Q: The target is a DUF4424 domain-containing protein from Caulobacterales, possibly just one domain of it.

Target sequence: MRARIWAGMALVMLAATPVRAETRMFSYDPISPDAKRLTGAGVTILFNQGLLGPGRPIKVLATGVPAEARLKDARQKDLGPDGLSAMEGVDTDVMLYEVDASAAQGKIYVRAFCAGSTRLWLSFSTIVIRRDLRIQAFGDDPKAAGKARLCGTLDFSYRGEWRLPKGRSAPDPMQDWTDSPQHPDTSY

Starting binder: MSRRKRTPEENRRILEYLGRTLAHLKQVLVLAKSNGASPATIRAIERKIEKVERARRRFLASL

Structure prediction before any mutation:
């Protein structure tokens, strides 16, 4: 009787302990015309990663934008039917977020990614280590109230990871150029 | 291989690679600061930026 009560309480207490998401940073090189045009040299994404499920992006920095974009939750219905039809990978693991344009830095991103819009949404393909990334940018259509429009489809190659380390010898996902076997290919 | 002169396009691609590396490290530094990284972590990122800047300068001087 005592052992069953103890075992039940221990299981409940262990099951109630939340698993904390790990904060990670990936950097990406642009590989499509829209990615080069809108971001310059690419993006760095700060995201939360739990034990299960895809990484959840929380901040984005594009090298061509002198600001950082904070992301907030969005619903696919917020894009309206035309925006939804333009979003690739709706039936896969694509996740939609809105840039927080209540802050001045978010407004810079709206202007940079979707000229003439007042709101900016970003869809993300699954964030997984060493996997390439697709971002689609959507803005509200100034000519069609209640509709969103596709502003660009940005393809990136995975470059590397930074972890927010504790201590002096932080892991570096990027290698020193002078020692790297990843020099640009000289063929073609 | 090392005896072959690199073409202007090859040199441009190397400079672009170094420039992207530097840009990403600066983004990492900004995000690390805004997310409360320790001073030791910030200094480690700054040291890496300095190392890449030196490598870039040396490459430019070698052209």
């Amino acid at each position: 009787m005592r052992a069953r009560i103890w075992a039940g309480m221990a299981l409940v207490m262990l099951a109630a302990t939340p698993v904390r998401a790990e904060t990670r940073m990936f950097s990406y090189d642009p590989i499509s015309p829209d990615a080069k045009r809108l971001t310059g040299a690419g993006v760095t994404i700060l995201f939360n990663q739990g034990l299960l499920g895809p990484g959840r992006p929380i901040k984005v920095l594009a090298t061509g934008v002198p600001a950082e974009a904070r992301l907030k939750d969005a619903r696919q219905k917020d894009l309206g039917p035309d925006g939804l039809s333009a979003m690739e990978g709706v039936d896969t693991d694509v996740m939609l977020y809105e840039v927080d344009a209540s802050a001045a830095q978010g407004k810079i991103y709206v202007r940079a990614f979707c000229a003439g819009s007042t709101r900016l949404w970003l869809s993300f393909s699954t964030i997984v280590i060493r996997r390439d990334l697709r971002i689609q940018a959507f803005g509200d259509d100034p000519k069609a109230a209640g509709k969103a429009r596709l502003c660009g489809t940005l393809d990136f190659s995975y470059r590397g990871e930074w972890r927010l380390p504790k201590g002096r010898s932080a892991p570096d996902p990027m290698q020193d150029w002078t020692d790297s076997p990843q020099h640009p290919d000289t063929s073609y | 291989m090392s005896r072959r002169k690199r073409t202007p396009e090859e040199n441009r691609r190397i400079l672009e690679y170094l420039g992207r590396t530097l840009a990403h490290l600066k983004q990492v530094l900004v995000l690390a600061k805004s997310n409360g990284a320790s001073p030791a972590t910030i200094r480690a990122i700054e040291r890496k930026i300095e190392k890449v800047e030196r490598a870039r300068r040396r490459f430019l001087a070698s052209l």

A: All structures here are computed, and every effect reflects a model's assessment of the interface rather than a measurement.

Q: The first step edits the binder with V28L and R58A. V28, on helix 1, packs against target M25 and W162, while R58, on helix 2, has no lasting contact. How is the thermodynamic favourability of binding affected?

A: It is predicted to be essentially unaffected. L28 also reaches target W177, but the binder shifts and its V30 and L31 lose packing, perhaps cancelling the gain. The starting design remains the running best.

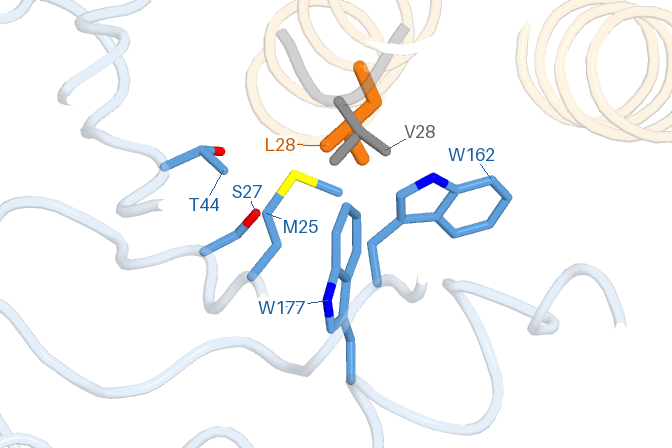
V28L near target M25, W162 and W177, with the old side chain gray, the new one orange and target residues blue. Each close-up shows one of several predicted models, with close polar atoms joined by dashes; the text goes by what most predictions agree on, which may be fewer bonds.

Q: Next are Y17E, R20K, A55S and F59L. Y17 hydrogen-bonds to target R159, R20 forms a salt bridge with target D29, and the others make no steady contact. Can you tell me whether this damages the interface?

A: Yes, predicted binding suffers, so the edits are dropped. E17 pairs with R159 and S55 bonds to the backbone of target T186, but K20 only grazes D29. The binder also shifts, breaking its K48 salt bridge with target D172. No single edit can be blamed.

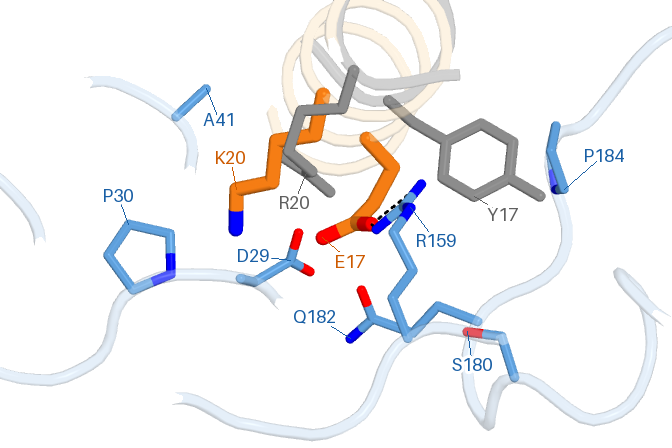
Y17E and R20K near target D29, A41 and R159.

Q: T21 hydrogen-bonds to target R159. H24 rests against target S27 and G42 and bonds to D29 and the backbone of Y28 and A41. Do T21I and H24L reduce binding?

A: Yes, sharply in the prediction, and the model cannot place the binder reliably. Neither hydrophobic side chain can make those hydrogen bonds, a plausible reason.

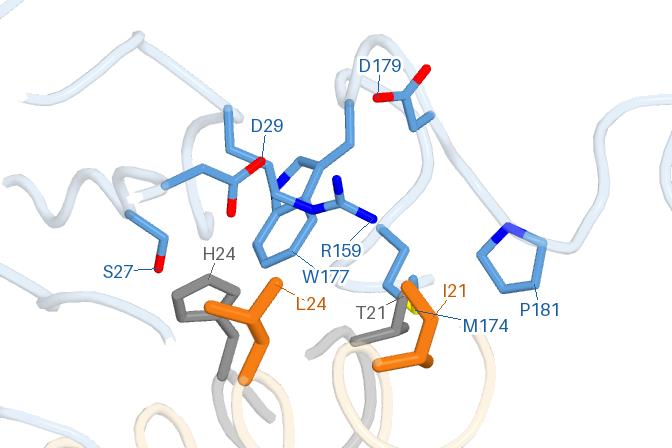
H24L and T21I near target S27, D29 and R159.

Q: T21F and K48R, changing the partners of target R159 and D172: good idea or bad idea for binding?

A: Bad idea; predicted binding drops steeply, with no trustworthy placement. Arginine keeps the charge, so I suspect the bulky phenylalanine replacing a small polar residue.

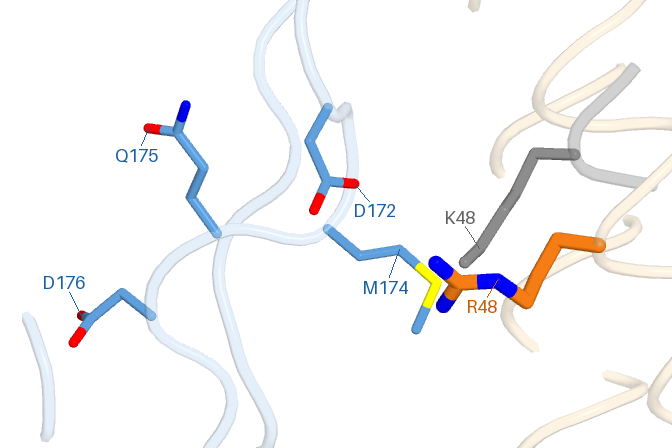
K48R near target D172 and M174.

Q: On helix 1, Q27 hydrogen-bonds to target T44 and the L61 backbone, and N35 lies against target L46. Would the Q27N, N35E variant bind less well than the running best?

A: No, it is predicted to bind far better and becomes the running best. The shorter N27 gives up T44 but keeps the backbone bond and packs against L61 and T63. E35 adds a salt bridge to target K59, which binder L31 and S34 release. A better fit and charge pairing may both contribute.

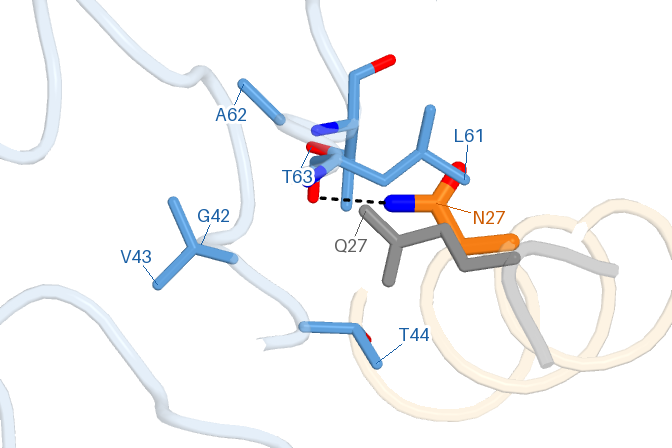
Q27N near target T44, L61 and T63.

Q: Now K5R, H24M, N27Q and E35N. K5 is a loop residue without steady contacts, H24 bonds to target Y28 and D29, N27 to L61, and E35 pairs with K59. What happens to the favourability of binding?

A: It falls heavily in the model, leaving no reliable complex. The step undoes the previous edits and removes H24's polar ring, so the causes are entangled.

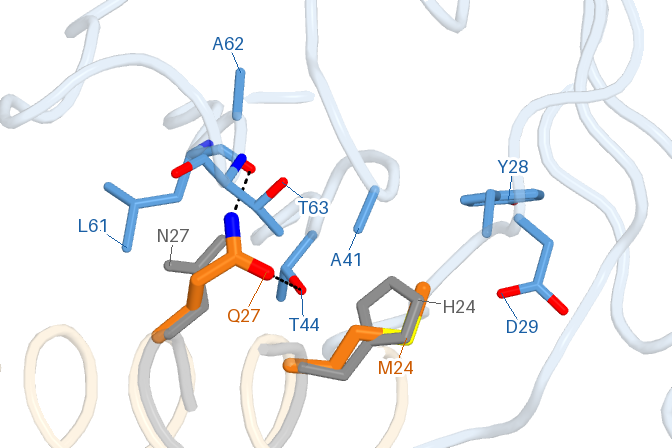
H24M and N27Q near target Y28, D29 and L61.

Q: V30 packs against target L61, while K48 pairs with target D172 and touches M174. Do V30R and K48E damage the interface?

A: No, predicted binding holds, and the running best stays. R30 merely brushes the target, and E48 keeps M174 but loses the salt bridge, which therefore looks dispensable.

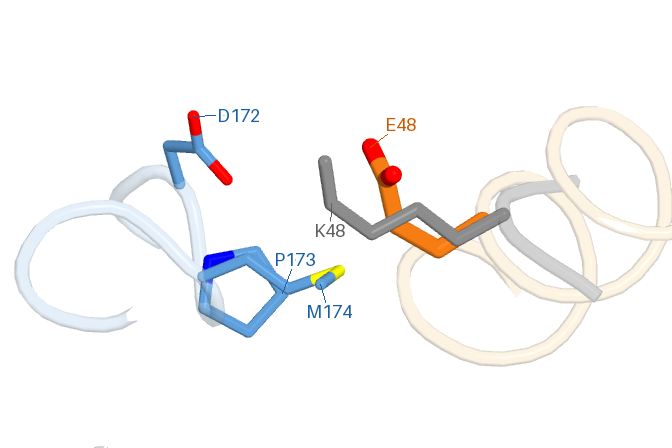
K48E near target D172, P173 and M174.

Q: Take I14T, H24Q, E35N and R58D. I14 and R58 lack steady contacts, H24 sits against target S27, G42 and W177, and E35 pairs with K59. Do they reduce binding?

A: Yes, predicted binding falls. Q24 bonds to the target backbone at Y28 and A41, but loses the ring's packing and the D29 bond. N35 loses the salt bridge. Either loss could matter.

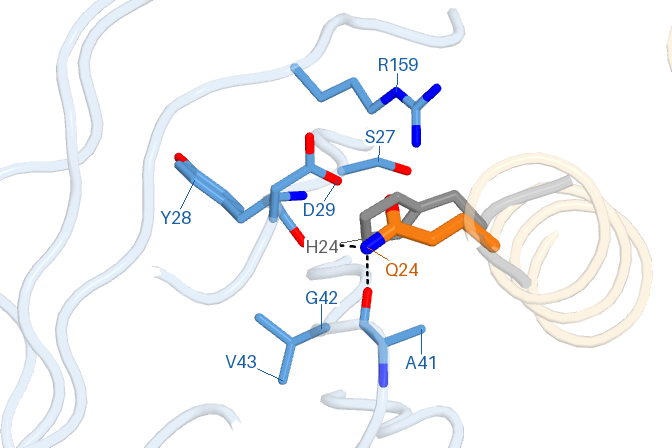
H24Q near target Y28, D29 and A41.

Q: R13 bonds to target Y188, Y17 lies along R159 and D179 to P181, V30 touches L61, and A44 touches P173. R13A, Y17R, V30R and A44S: good idea or bad?

A: Good idea; predicted affinity rises, making this the running best. R17 hydrogen-bonds to target T178 and packs against D179 and R159, whose like charge the nearby acid may offset. R30 bonds to the target's V65 backbone and rests on P66. A13 and S44 contribute little contact. The arginines may explain the gain, but neither is isolated.

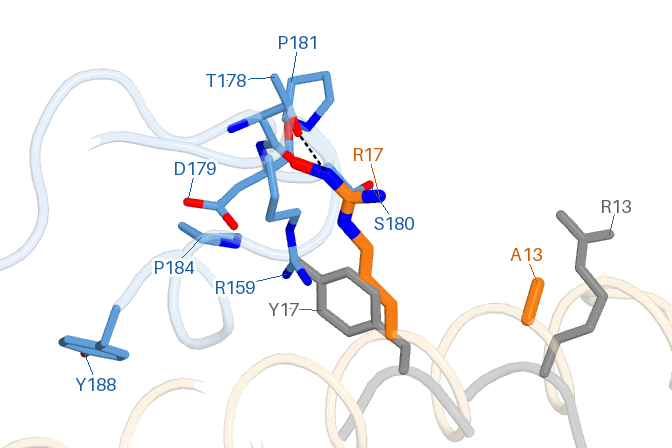
Y17R and R13A near target R159, T178, D179 and Y188.

Q: L18 has no lasting contact, and R30 holds the target's loop at V65 and P66. Would the L18N, R30H variant bind less well?

A: No, about as well in the model, and it is not kept. H30 bonds to target E68 instead, apparently a fair exchange, while N18 hardly reaches the target.

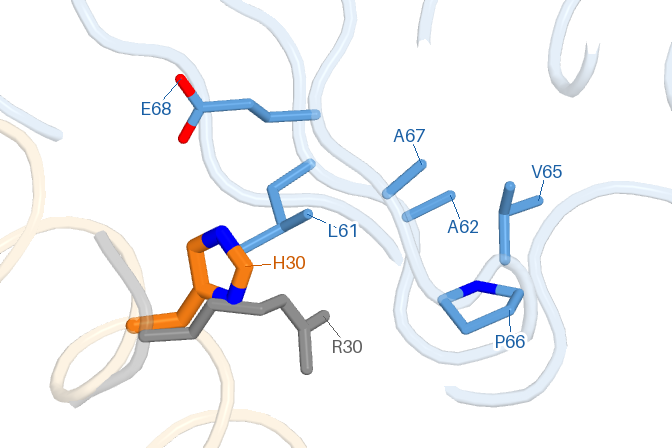
R30H near target V65, P66 and E68.

Q: R17 contacts target R159, T178 and D179, and R20 pairs with D29. How do R17T and R20E affect the favourability of binding?

A: It is predicted to go down. T17 loses steady contact, and E20 keeps only target A41. An acid near D29 may be unwelcome too.

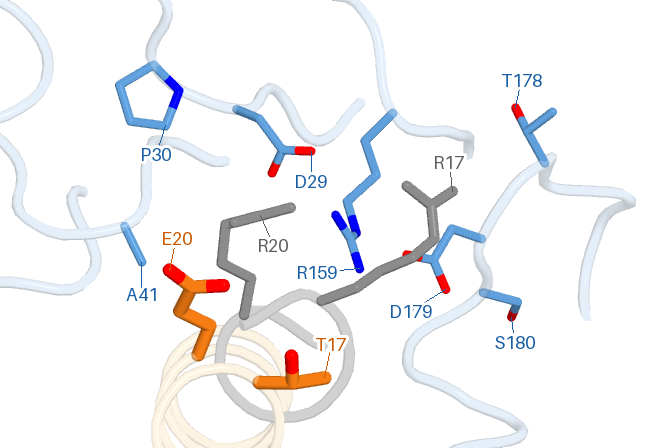
R20E and R17T near target D29, A41, R159 and T178.

Q: R17Y and N27Q restore starting residues where the binder bonds to target T178 and the L61 backbone. Can you say whether that damages the interface?

A: Yes, predicted binding suffers badly. Y17 bonds to target R159, and Q27 moves its backbone bond to A62. The loss exceeds the gain from the step that introduced R17, hinting that asparagine's shorter reach at 27 matters.

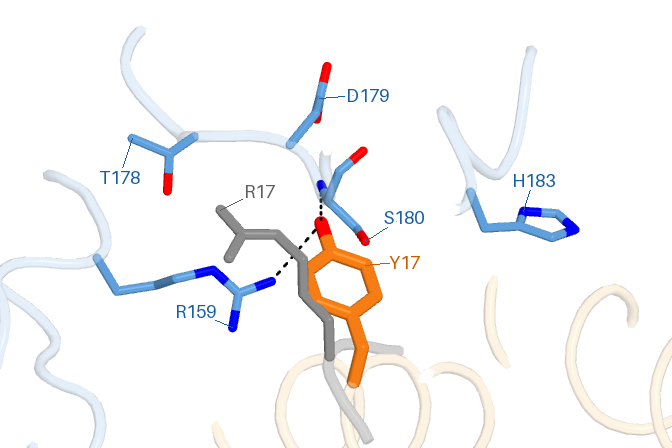
R17Y near target R159, T178 and S180.

Q: R20 pairs with target D29 but sits near positive R159, and I45 on helix 2 touches target P173. Do R20S and I45V reduce binding?

A: No, computed binding holds, without displacing the running best. S20 hydrogen-bonds to both D29 and R159, perhaps compensating for the salt bridge. V45 scarcely reaches P173.

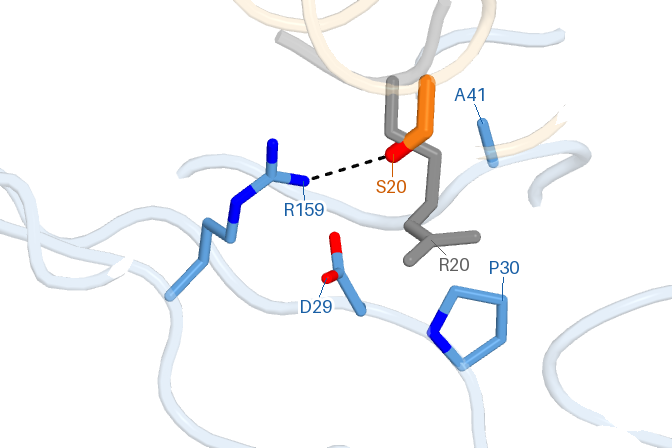
R20S near target D29 and R159.

Q: R30 holds target V65 and P66, L31 packs among M25, L46 and L61, E35 pairs with K59, and R58 is uninvolved. R30Q, L31V, E35Q and R58D: good or bad for binding?

A: Bad; predicted binding drops. V31 keeps the same partners with a smaller side chain, Q30 lets go of the loop, and Q35 loses the salt bridge. These losses may add up.

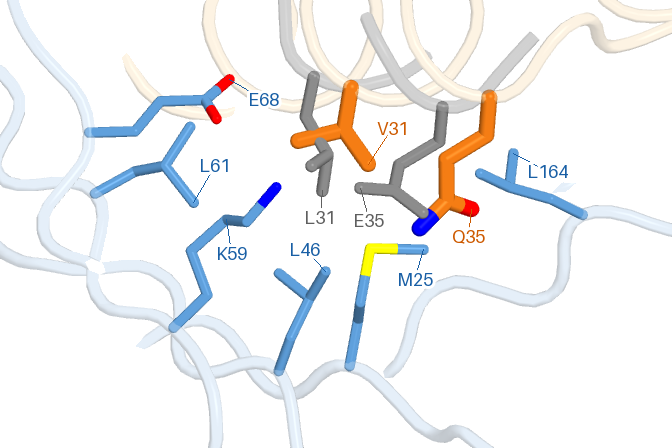
L31V and E35Q near target M25, L46, K59 and L61.

Q: R20 pairs with target D29, and S38, in the loop between the helices, makes a backbone bond to target P165. Would the R20K, S38V variant bind less well?

A: No, it is expected to bind about as well, and the running best stays. K20 keeps only target A41, V38 skims the target's loop, and binder R17 loses its T178 bond. The contacts don't explain why this costs so little.

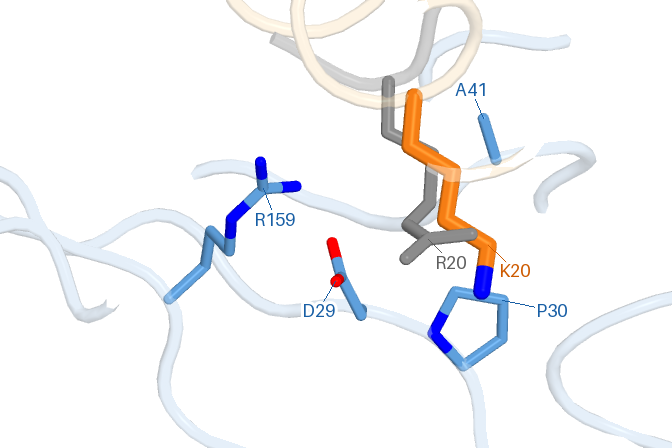
R20K near target D29, A41 and R159.

Q: Consider R17L, L31K, K48P and F59D. R17 bonds to target T178, L31 sits among M25, L46 and L61, K48 pairs with D172, and F59 has no steady contact. How does the favourability of binding change?

A: It plunges in the prediction, with no dependable binding position. Lysine puts charge into a hydrophobic patch and proline can break helix 2, though the culprit is unresolved.

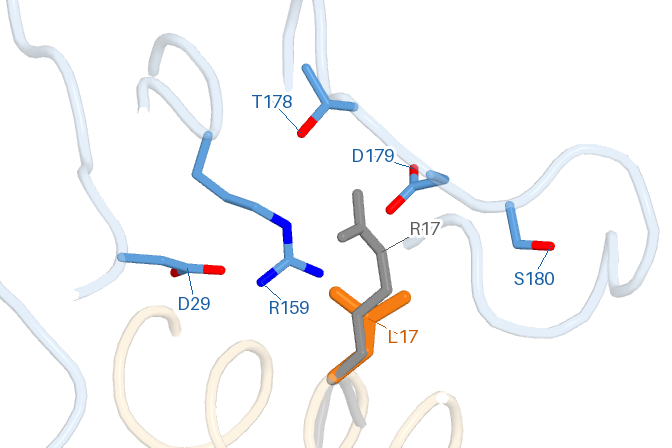
R17L, laid onto the earlier design's pose, near target R159, T178 and D179.

Q: Loop residue A37 grazes target L164 to K166, and S44 grazes P173. Do A37K and S44E damage the interface?

A: No, predicted binding holds, and the edits are not kept. K37 remains peripheral and E44 has no steady contact, so little seems to be at stake.

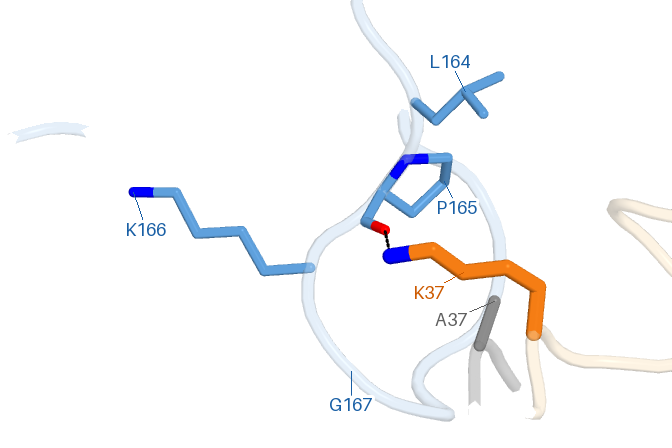
A37K near target P165 and K166.

Q: Which design is best overall?

A: The one carrying R13A, Y17R, Q27N, V30R, N35E and A44S. It is predicted to bind far better than the start, with a confidently modelled interface.

Final binder: MSRRKRTPEENRAILERLGRTLAHLKNVLRLAKSEGASPATIRSIERKIEKVERARRRFLASL

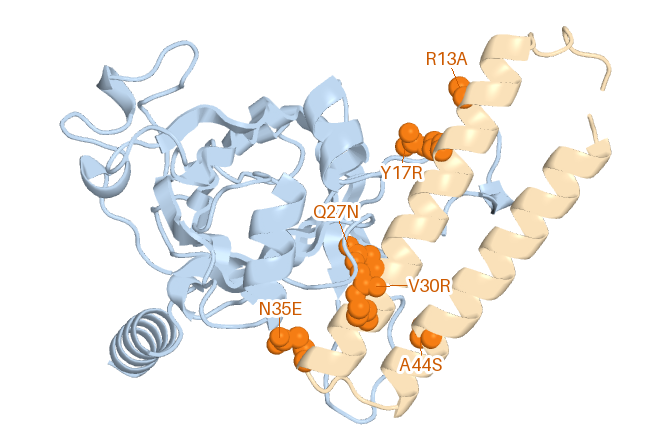
The final complex, with the target pale blue, the binder pale orange and side chains that differ from the start as orange spheres.

Q: What does this target want from a binder?

A: The predictions favor an interface carried by helix 1, though every step combines edits, so individual roles are inferred. At its centre, they favor small polar T21 beside target R159, H24 bonding to D29 and nearby backbone, and N27 reaching the L61 backbone. Hydrophobic L25, V28 and L31 cover the target's patch around W162, M25 and L46. On either side, R17 suits target T178 and D179, E35 complements K59, and arginine or histidine at 30 reaches the V65 to E68 stretch.

Positions 20, 37, 38, 44, 45 and 48 tolerate some change. The predictions argue against hydrophobic replacements at 21 or 24, glutamine at 27, an acid at 20, losing the acid at 35, charge at 31 and proline within helix 2.